# Substitutions in a minibinder against a DnaA N-terminal domain-containing protein

The target was a DnaA N-terminal domain-containing protein from Veillonellaceae.

Target sequence: MEEMEKGKRYSAESKGYDSTIYEVRFTPVMERPEYQEGPTREALERLQKAMAEKDFEKYVNNGLIRVTFDSGRLLLIAKSEIYRTMLYGPFFGAICKAFDVDNFRVVSQVNGY

Starting binder: MSARRFRFDEEARRKFSESTLRRLEELVDEMMASGKEGAESPSRLARAFEEMLDKMSREEARLVLRLFEEVRRERLAQQ

Predicted starting complex, target first:
Amino acid sequence: MEEMEKGKRYSAESKGYDSTIYEVRFTPVMERPEYQEGPTREALERLQKAMAEKDFEKYVNNGLIRVTFDSGRLLLIAKSEIYRTMLYGPFFGAICKAFDVDNFRVVSQVNGY
Amino acid sequence: MSARRFRFDEEARRKFSESTLRRLEELVDEMMASGKEGAESPSRLARAFEEMLDKMSREEARLVLRLFEEVRRERLAQQ
Repeated sequence: MEEMEKGKRYSAESKGYDSTIYEVRFTPVMERPEYQEGPTREALERLQKAMAEKDFEKYVNNGLIRVTFDSGRLLLIAKSEIYRTMLYGPFFGAICKAFDVDNFRVVSQVNGY
Repeated sequence: MSARRFRFDEEARRKFSESTLRRLEELVDEMMASGKEGAESPSRLARAFEEMLDKMSREEARLVLRLFEEVRRERLAQQ
């Protein structure tokens, strides 16, 4: 009845309320079948080149539940309010440039306190 | 850089030290300038905000996130 899983790793430092150590891992955006081709994929690749690898991994691959890019409109669903704020803050310009939009919307799926 | 008014309400001013408030204002000003021009170093700004938030209590972090919401609204209102 025992299963070896990847192991849930956590650190004692994770007691911080806004720590990013408690991340839920998702299938990376770049590996999802719905994002393998087309304008959305091309924009994601441009964004990947414009962000440090560590940041793209954290805030895009493991931070976005959904990317919807249709008719020049971009909607992102982020996994928490911290991710939403970081996408609107430090990464706003890079995202706009990569998707060739003047603005975009981010919603948070998790009601993150 | 024009004098932006105080972005912090009375609760934030009571909660944060003067040096913390000054640092937050510097980071927000830098974020506003660099976000419009793209890509100088979004990772550096992200690192700075992450490090600051990571050292804050939950109540302090809520006040900073409220500030980020105001920044977001300012950017969207310019669109």

All structures and binding outcomes here were predicted by computer, not measured.

## 1. E69->I

Binder E69, on helix 4, formed a salt bridge with target R84. The prediction for E69->I against the target: favorable. I69 lay against target Y88, and binder L65 moved from target T85 to R84 and Y88. Nonpolar packing on the tyrosine ring may have outweighed the lost charge pair. This mutant became the parent sequence.

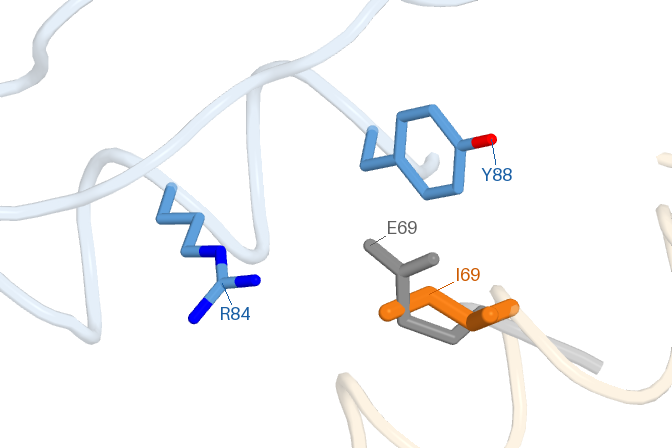
E69->I beside target R84 and Y88, with the old side chain gray, the new one orange and target residues blue. Dashes in these pictures mark polar contacts in a single prediction; the discussion ignores those that don't recur across predictions.

## 2. A39->P + P42->A + A61->K

On binder helix 3, A39 had no lasting contact and P42 touched target F91; on helix 4, A61 made a backbone hydrogen bond to target T85. The binder was altered at all three, and its predicted grip was thereby tightened. P39 reached target A50 and M51, A42 kept target F91, and K61 only grazed target T85. The new proline packing plausibly helped, though the effects were not separated. All three were carried forward.

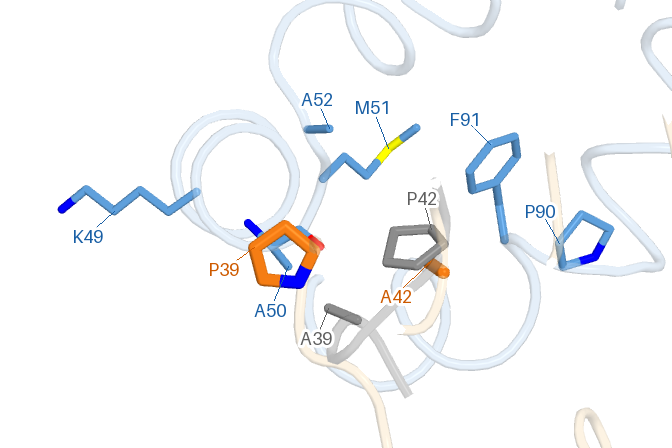
A39->P + P42->A near target A50, M51, P90 and F91.

## 3. F68->H

Binder F68, on helix 4, rested on target T85, Y88 and G89. The model said F68->H weakened the interface. The binder shifted, and H68 hydrogen-bonded to target R84, keeping only Y88 of its former partners. This patch probably preferred a nonpolar ring.

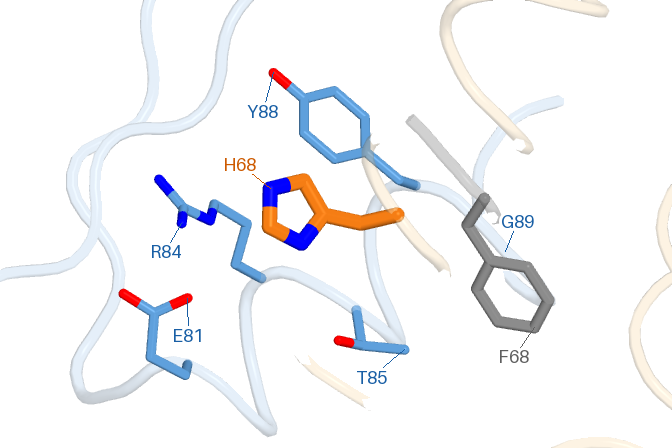
F68->H among target R84, T85, Y88 and G89.

## 4. R44->A + K61->A + I69->D

Binder R44 had no stable partner, K61 grazed target T85, and I69 touched target Y88. The predicted effect of these substitutions on binding: a large impairment. Neither alanine engaged the target. D69 paired with target R84 and still touched Y88, but binder R72 lost its hydrogen bonds to the target backbone at Y88 and G89. That loss may have mattered, though no single substitution could be blamed.

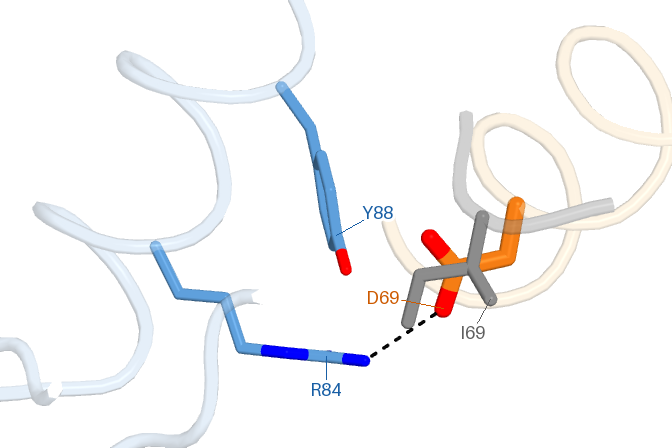
I69->D beside target R84 and Y88.

## 5. E37->Q + S43->R + L53->Q

Binder loop residue E37 touched target G93. On helix 3, S43 hydrogen-bonded to target D55, and L53 skimmed target I82, T85 and M86. The call for this mutant: predicted binding was down. R43 met target A52 instead of D55, both glutamines made only marginal contact, and binder P39 and A42 lost target M51 and F91, respectively. The long arginine perhaps disturbed a site suited to serine.

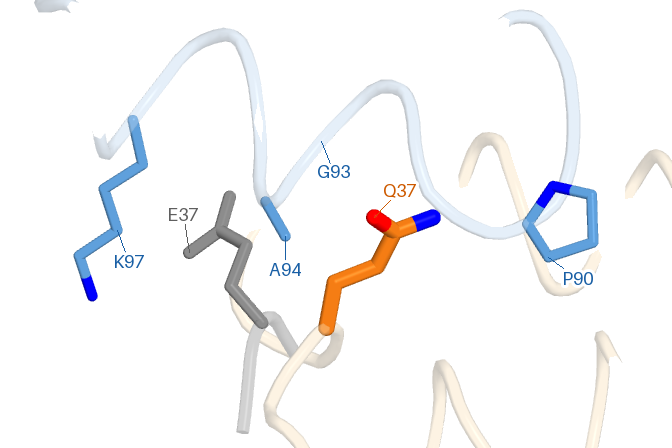
E37->Q near target G93, A94 and K97.

## 6. P39->A

Binder P39 sat against target A50 and M51. Carrying P39->A, the binder was expected to attach less firmly. A39 kept only target A50, and new contacts from binder K36 to target C96, K97 and V101 did not compensate. This lone reversion supported a role for proline, whose ring probably supplied packing and steadied the start of helix 3.

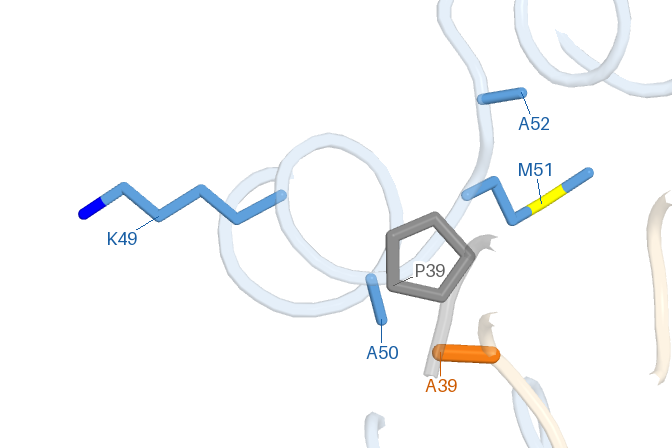
P39->A beside target A50 and M51.

## 7. F8->Y + K15->R + A42->P

Binder F8 and K15 lay off the interface, while A42 touched target F91. The computed verdict on this combination: unfavorable. Y8 and R15 stayed uninvolved and P42 kept target F91, but binder P39 lost target M51. A second proline may have distorted the start of helix 3.

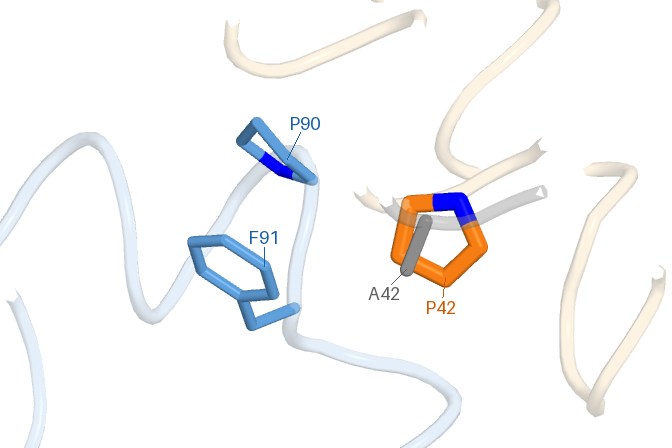
A42->P beside target P90 and F91.

## 8. E37->R + R47->E + E74->R

Binder E37 touched target G93, R47 on helix 3 formed a salt bridge with target D55, and E74 had no partner. All three charges were reversed, and the modelled grip was thereby loosened. Neither new arginine engaged the target, and E47 paired with target K54 as the binder shifted. The new bridge was possibly a poor replacement for the old one.

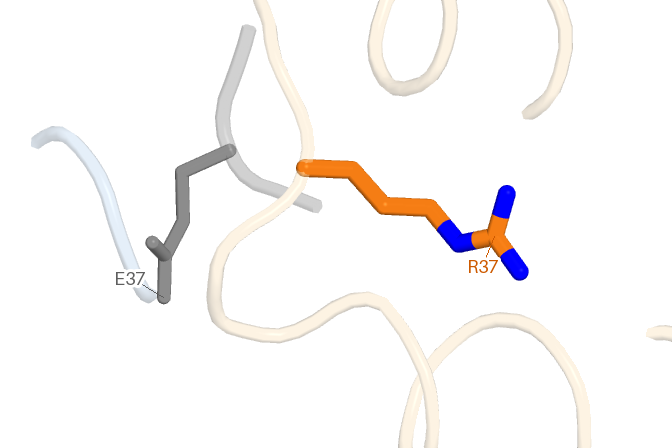
E37->R, with no target residue near enough to draw.

## 9. R72->E

Binder R72, on helix 4, hydrogen-bonded to the target backbone at Y88 and G89 and leaned on target F92. According to the model, R72->E weakened the interface. E72 formed a salt bridge with target R84 and touched Y88. Glutamate cannot donate hydrogen bonds to backbone carbonyls, which likely explained the cost.

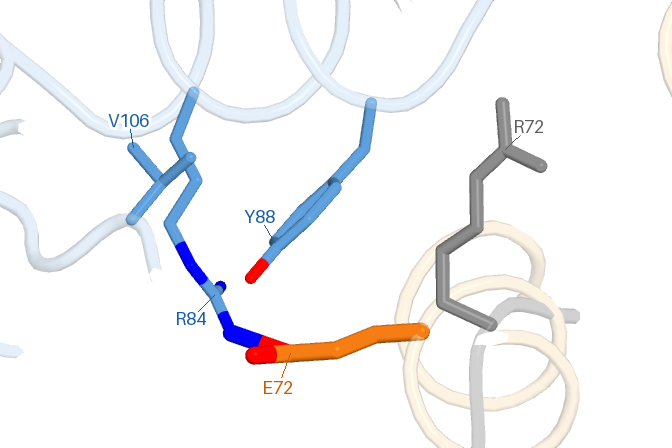
R72->E near target R84, Y88 and V106.

## 10. F68->N

Binder F68 covered target T85, Y88 and G89. F68->N on this target: a probable impairment, by prediction. N68 reached only target Y88, and binder R72 lost its bond to target G89. A small polar amide presumably could not fill the ring's place.

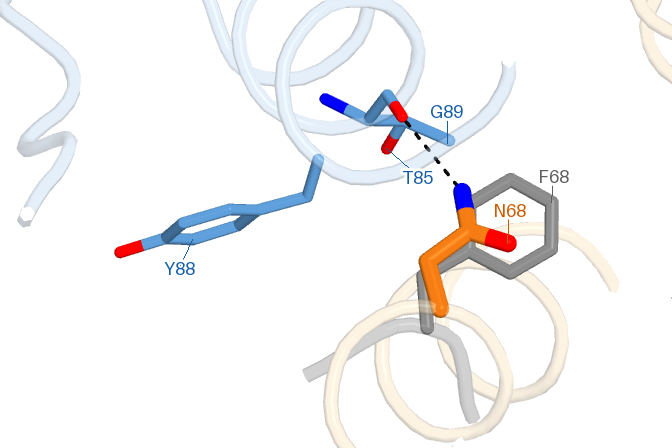
F68->N beside target T85, Y88 and G89.

## 11. M31->F + L45->F + Q79->N

Binder M31, on helix 2, touched target G89 and P90, while L45 and Q79 brushed target P90 and D102, respectively. The call here: computed binding was about flat. F31 kept target G89, F45 met target M86 and P90, and N79 had no partner. The binder shifted, and its A46 and F49 came off target P90, so gains and losses may have cancelled. The parent sequence was retained.

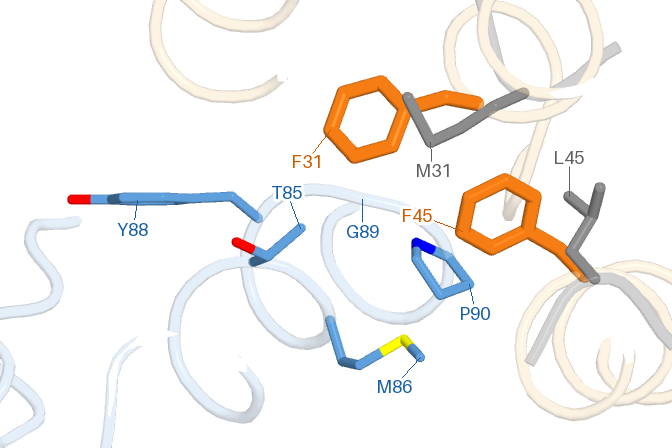
M31->F + L45->F near target M86, G89 and P90.

## 12. R7->P + K15->L + E37->K

Binder R7, in a loop, and K15, on helix 1, had no target partners; E37 touched target G93. With these substitutions, the binder was predicted to attach more firmly. None of the new residues held a contact, although binder F49 moved from target P90 to T85, and binder L65 from target R84 to I82. The benefit was presumably indirect. This mutant became the parent sequence.

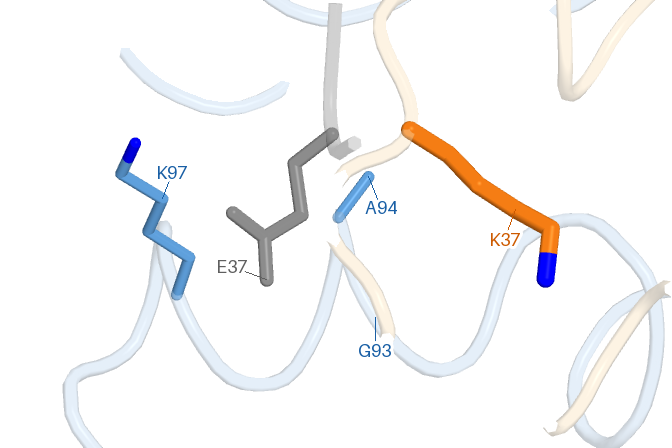
E37->K near target G93, A94 and K97.

## 13. F68->D

Binder F68 now rested on target T85 and G89. The prediction for F68->D against the target: strongly unfavorable. The binder shifted, and D68 hardly reached target R84. Aspartate probably gave up the ring's packing without gaining a useful charge pair.

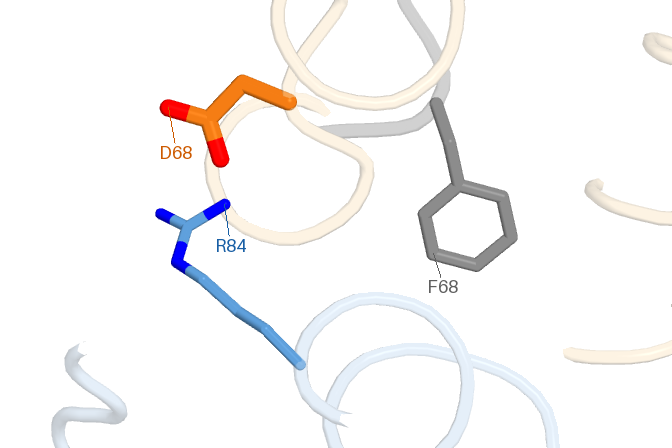
F68->D near target R84.

## 14. F68->H

The ring of binder F68, lying on target T85 and G89, was again changed to histidine, now in the newer parent sequence. The predicted grip was thereby greatly loosened. H68 kept only target T85, which binder F49 no longer touched. An aromatic ring alone seemed insufficient without hydrophobicity.

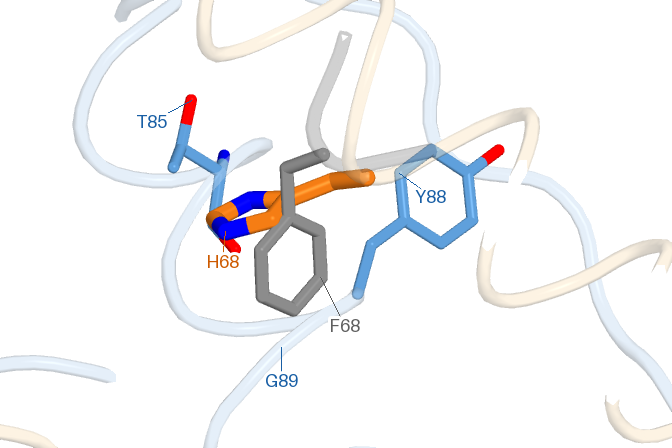
F68->H beside target T85, Y88 and G89.

## 15. R47->E + R66->K + E74->Q

Binder R47 paired with target D55, whereas R66 and E74 on helix 4 had no lasting contacts. The model said this set weakened the interface. E47 switched to target K54, K66 and Q74 stayed free, and the shifted binder's L65 lost target E81 and I82. Reversing the charge at position 47 was again a likely contributor.

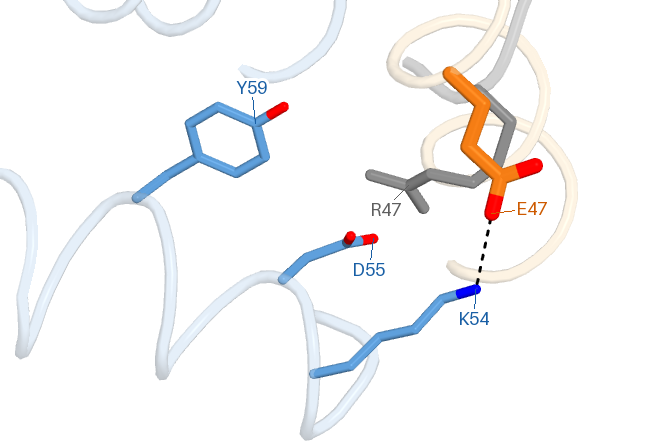
R47->E near target K54, D55 and Y59.

## 16. S34->A + R47->E + R58->E

Of binder S34, R47 and R58, only R47 engaged the target, through its bridge to D55. The modelled effect of these substitutions: a probable impairment. A34 remained free, E58 grazed target Y113, and E47 paired with target K54. The recurring loss alongside different companions pointed to R47->E, though it was not tested alone.

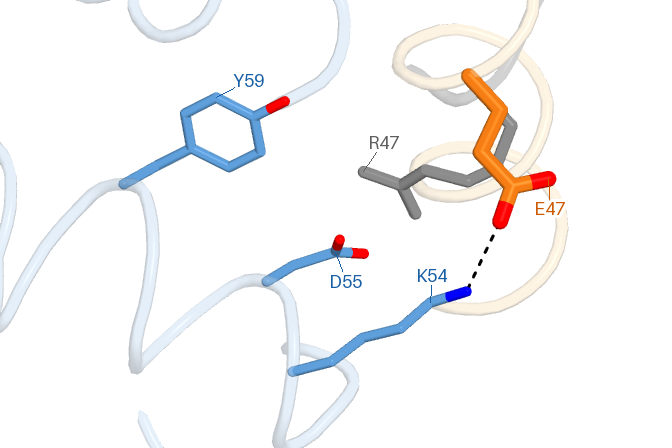
R47->E with target K54, D55 and Y59.

## 17. A42->I + L45->I + R47->A

Along binder helix 3, A42 touched target F91, L45 brushed target P90, and R47 bridged to target D55. The call for this trio: predicted binding was sharply down. The isoleucines kept their predecessors' contacts, but A47 had none and the binder shifted. The missing bridge and the poorer helix-forming tendency of isoleucine could both have contributed.

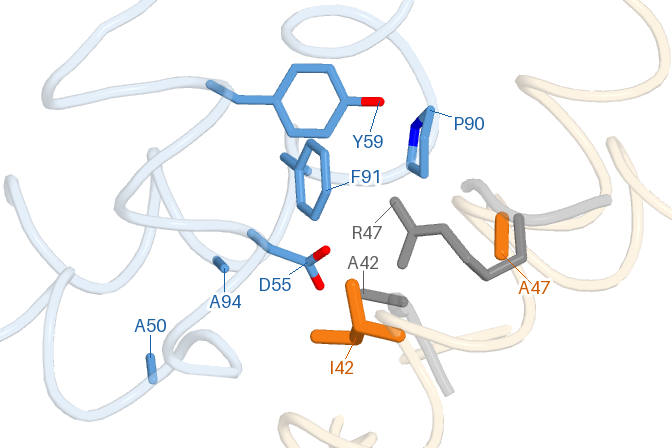
A42->I + R47->A near target D55, P90 and F91.

## 18. V64->M

Binder V64, on helix 4, had no stable target contact. Carrying V64->M, the binder was expected to attach more firmly. M64 had none either, so contacts did not explain the gain; methionine may simply have suited the helix better. The substitution joined the parent sequence.

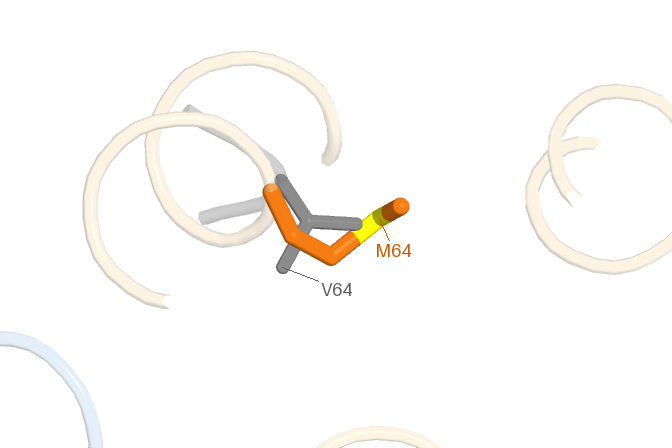
V64->M, with no target residue close enough to show.

## 19. R13->K + R58->E + I69->D

Binder R13 and R58 had no partners, and I69 touched target Y88. The computed verdict on this combination: essentially no effect. K13 stayed free, E58 skimmed target Y113, and D69 bridged to target R84 while approaching the like-charged target E81. Attraction and repulsion may have balanced. The large loss in mutant 4 therefore probably depended on its other substitutions or its background. The parent sequence stood.

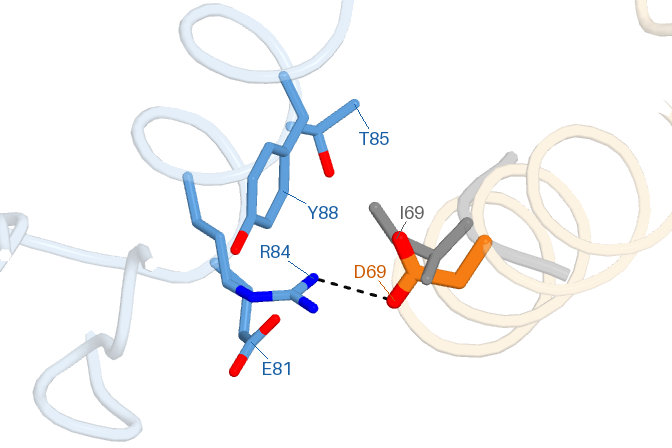
I69->D among target E81, R84, T85 and Y88.

## What the target wanted from a binder

The best design was mutant 18, predicted to bind far better than the start, with a confidently modelled interface. It carried R7->P + K15->L + E37->K + A39->P + P42->A + A61->K + V64->M + E69->I.

Final binder: MSARRFPFDEEARRLFSESTLRRLEELVDEMMASGKKGPESASRLARAFEEMLDKMSREEKRLMLRLFIEVRRERLAQQ

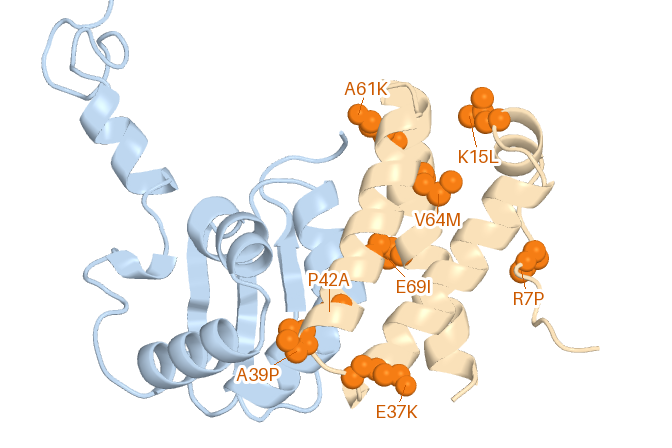
The final complex, with the target pale blue, the binder pale orange and side chains that differ from the start as orange spheres.

Binder helices 3 and 4 carried most of the interface. On helix 4, the predictions favored a large hydrophobic ring at position 68, over target T85 and G89, and arginine at 72, donating a hydrogen bond to the backbone of target Y88. Isoleucine at 69, against target Y88, beat glutamate, although aspartate was tolerated in one combination.

On helix 3, they favored proline at 39, against target A50 and M51. Evidence from combined substitutions also supported alanine at 42 against target F91, and serine at 43 and arginine at 47 facing target D55. Binder A46, F49 and L65 supplied further packing, and binder E50 engaged target K58 and Y59, but these were never varied. Methionine at 64 helped without direct contact.

The predictions argued against polar or charged side chains at binder position 68, glutamate at 72, alanine at 39 and, less directly, removing arginine from 47. New salt bridges to target K54 or R84 never accompanied an improvement, so the predictions favored preserving nonpolar packing and the existing polar bonds over trading them for those charge pairs.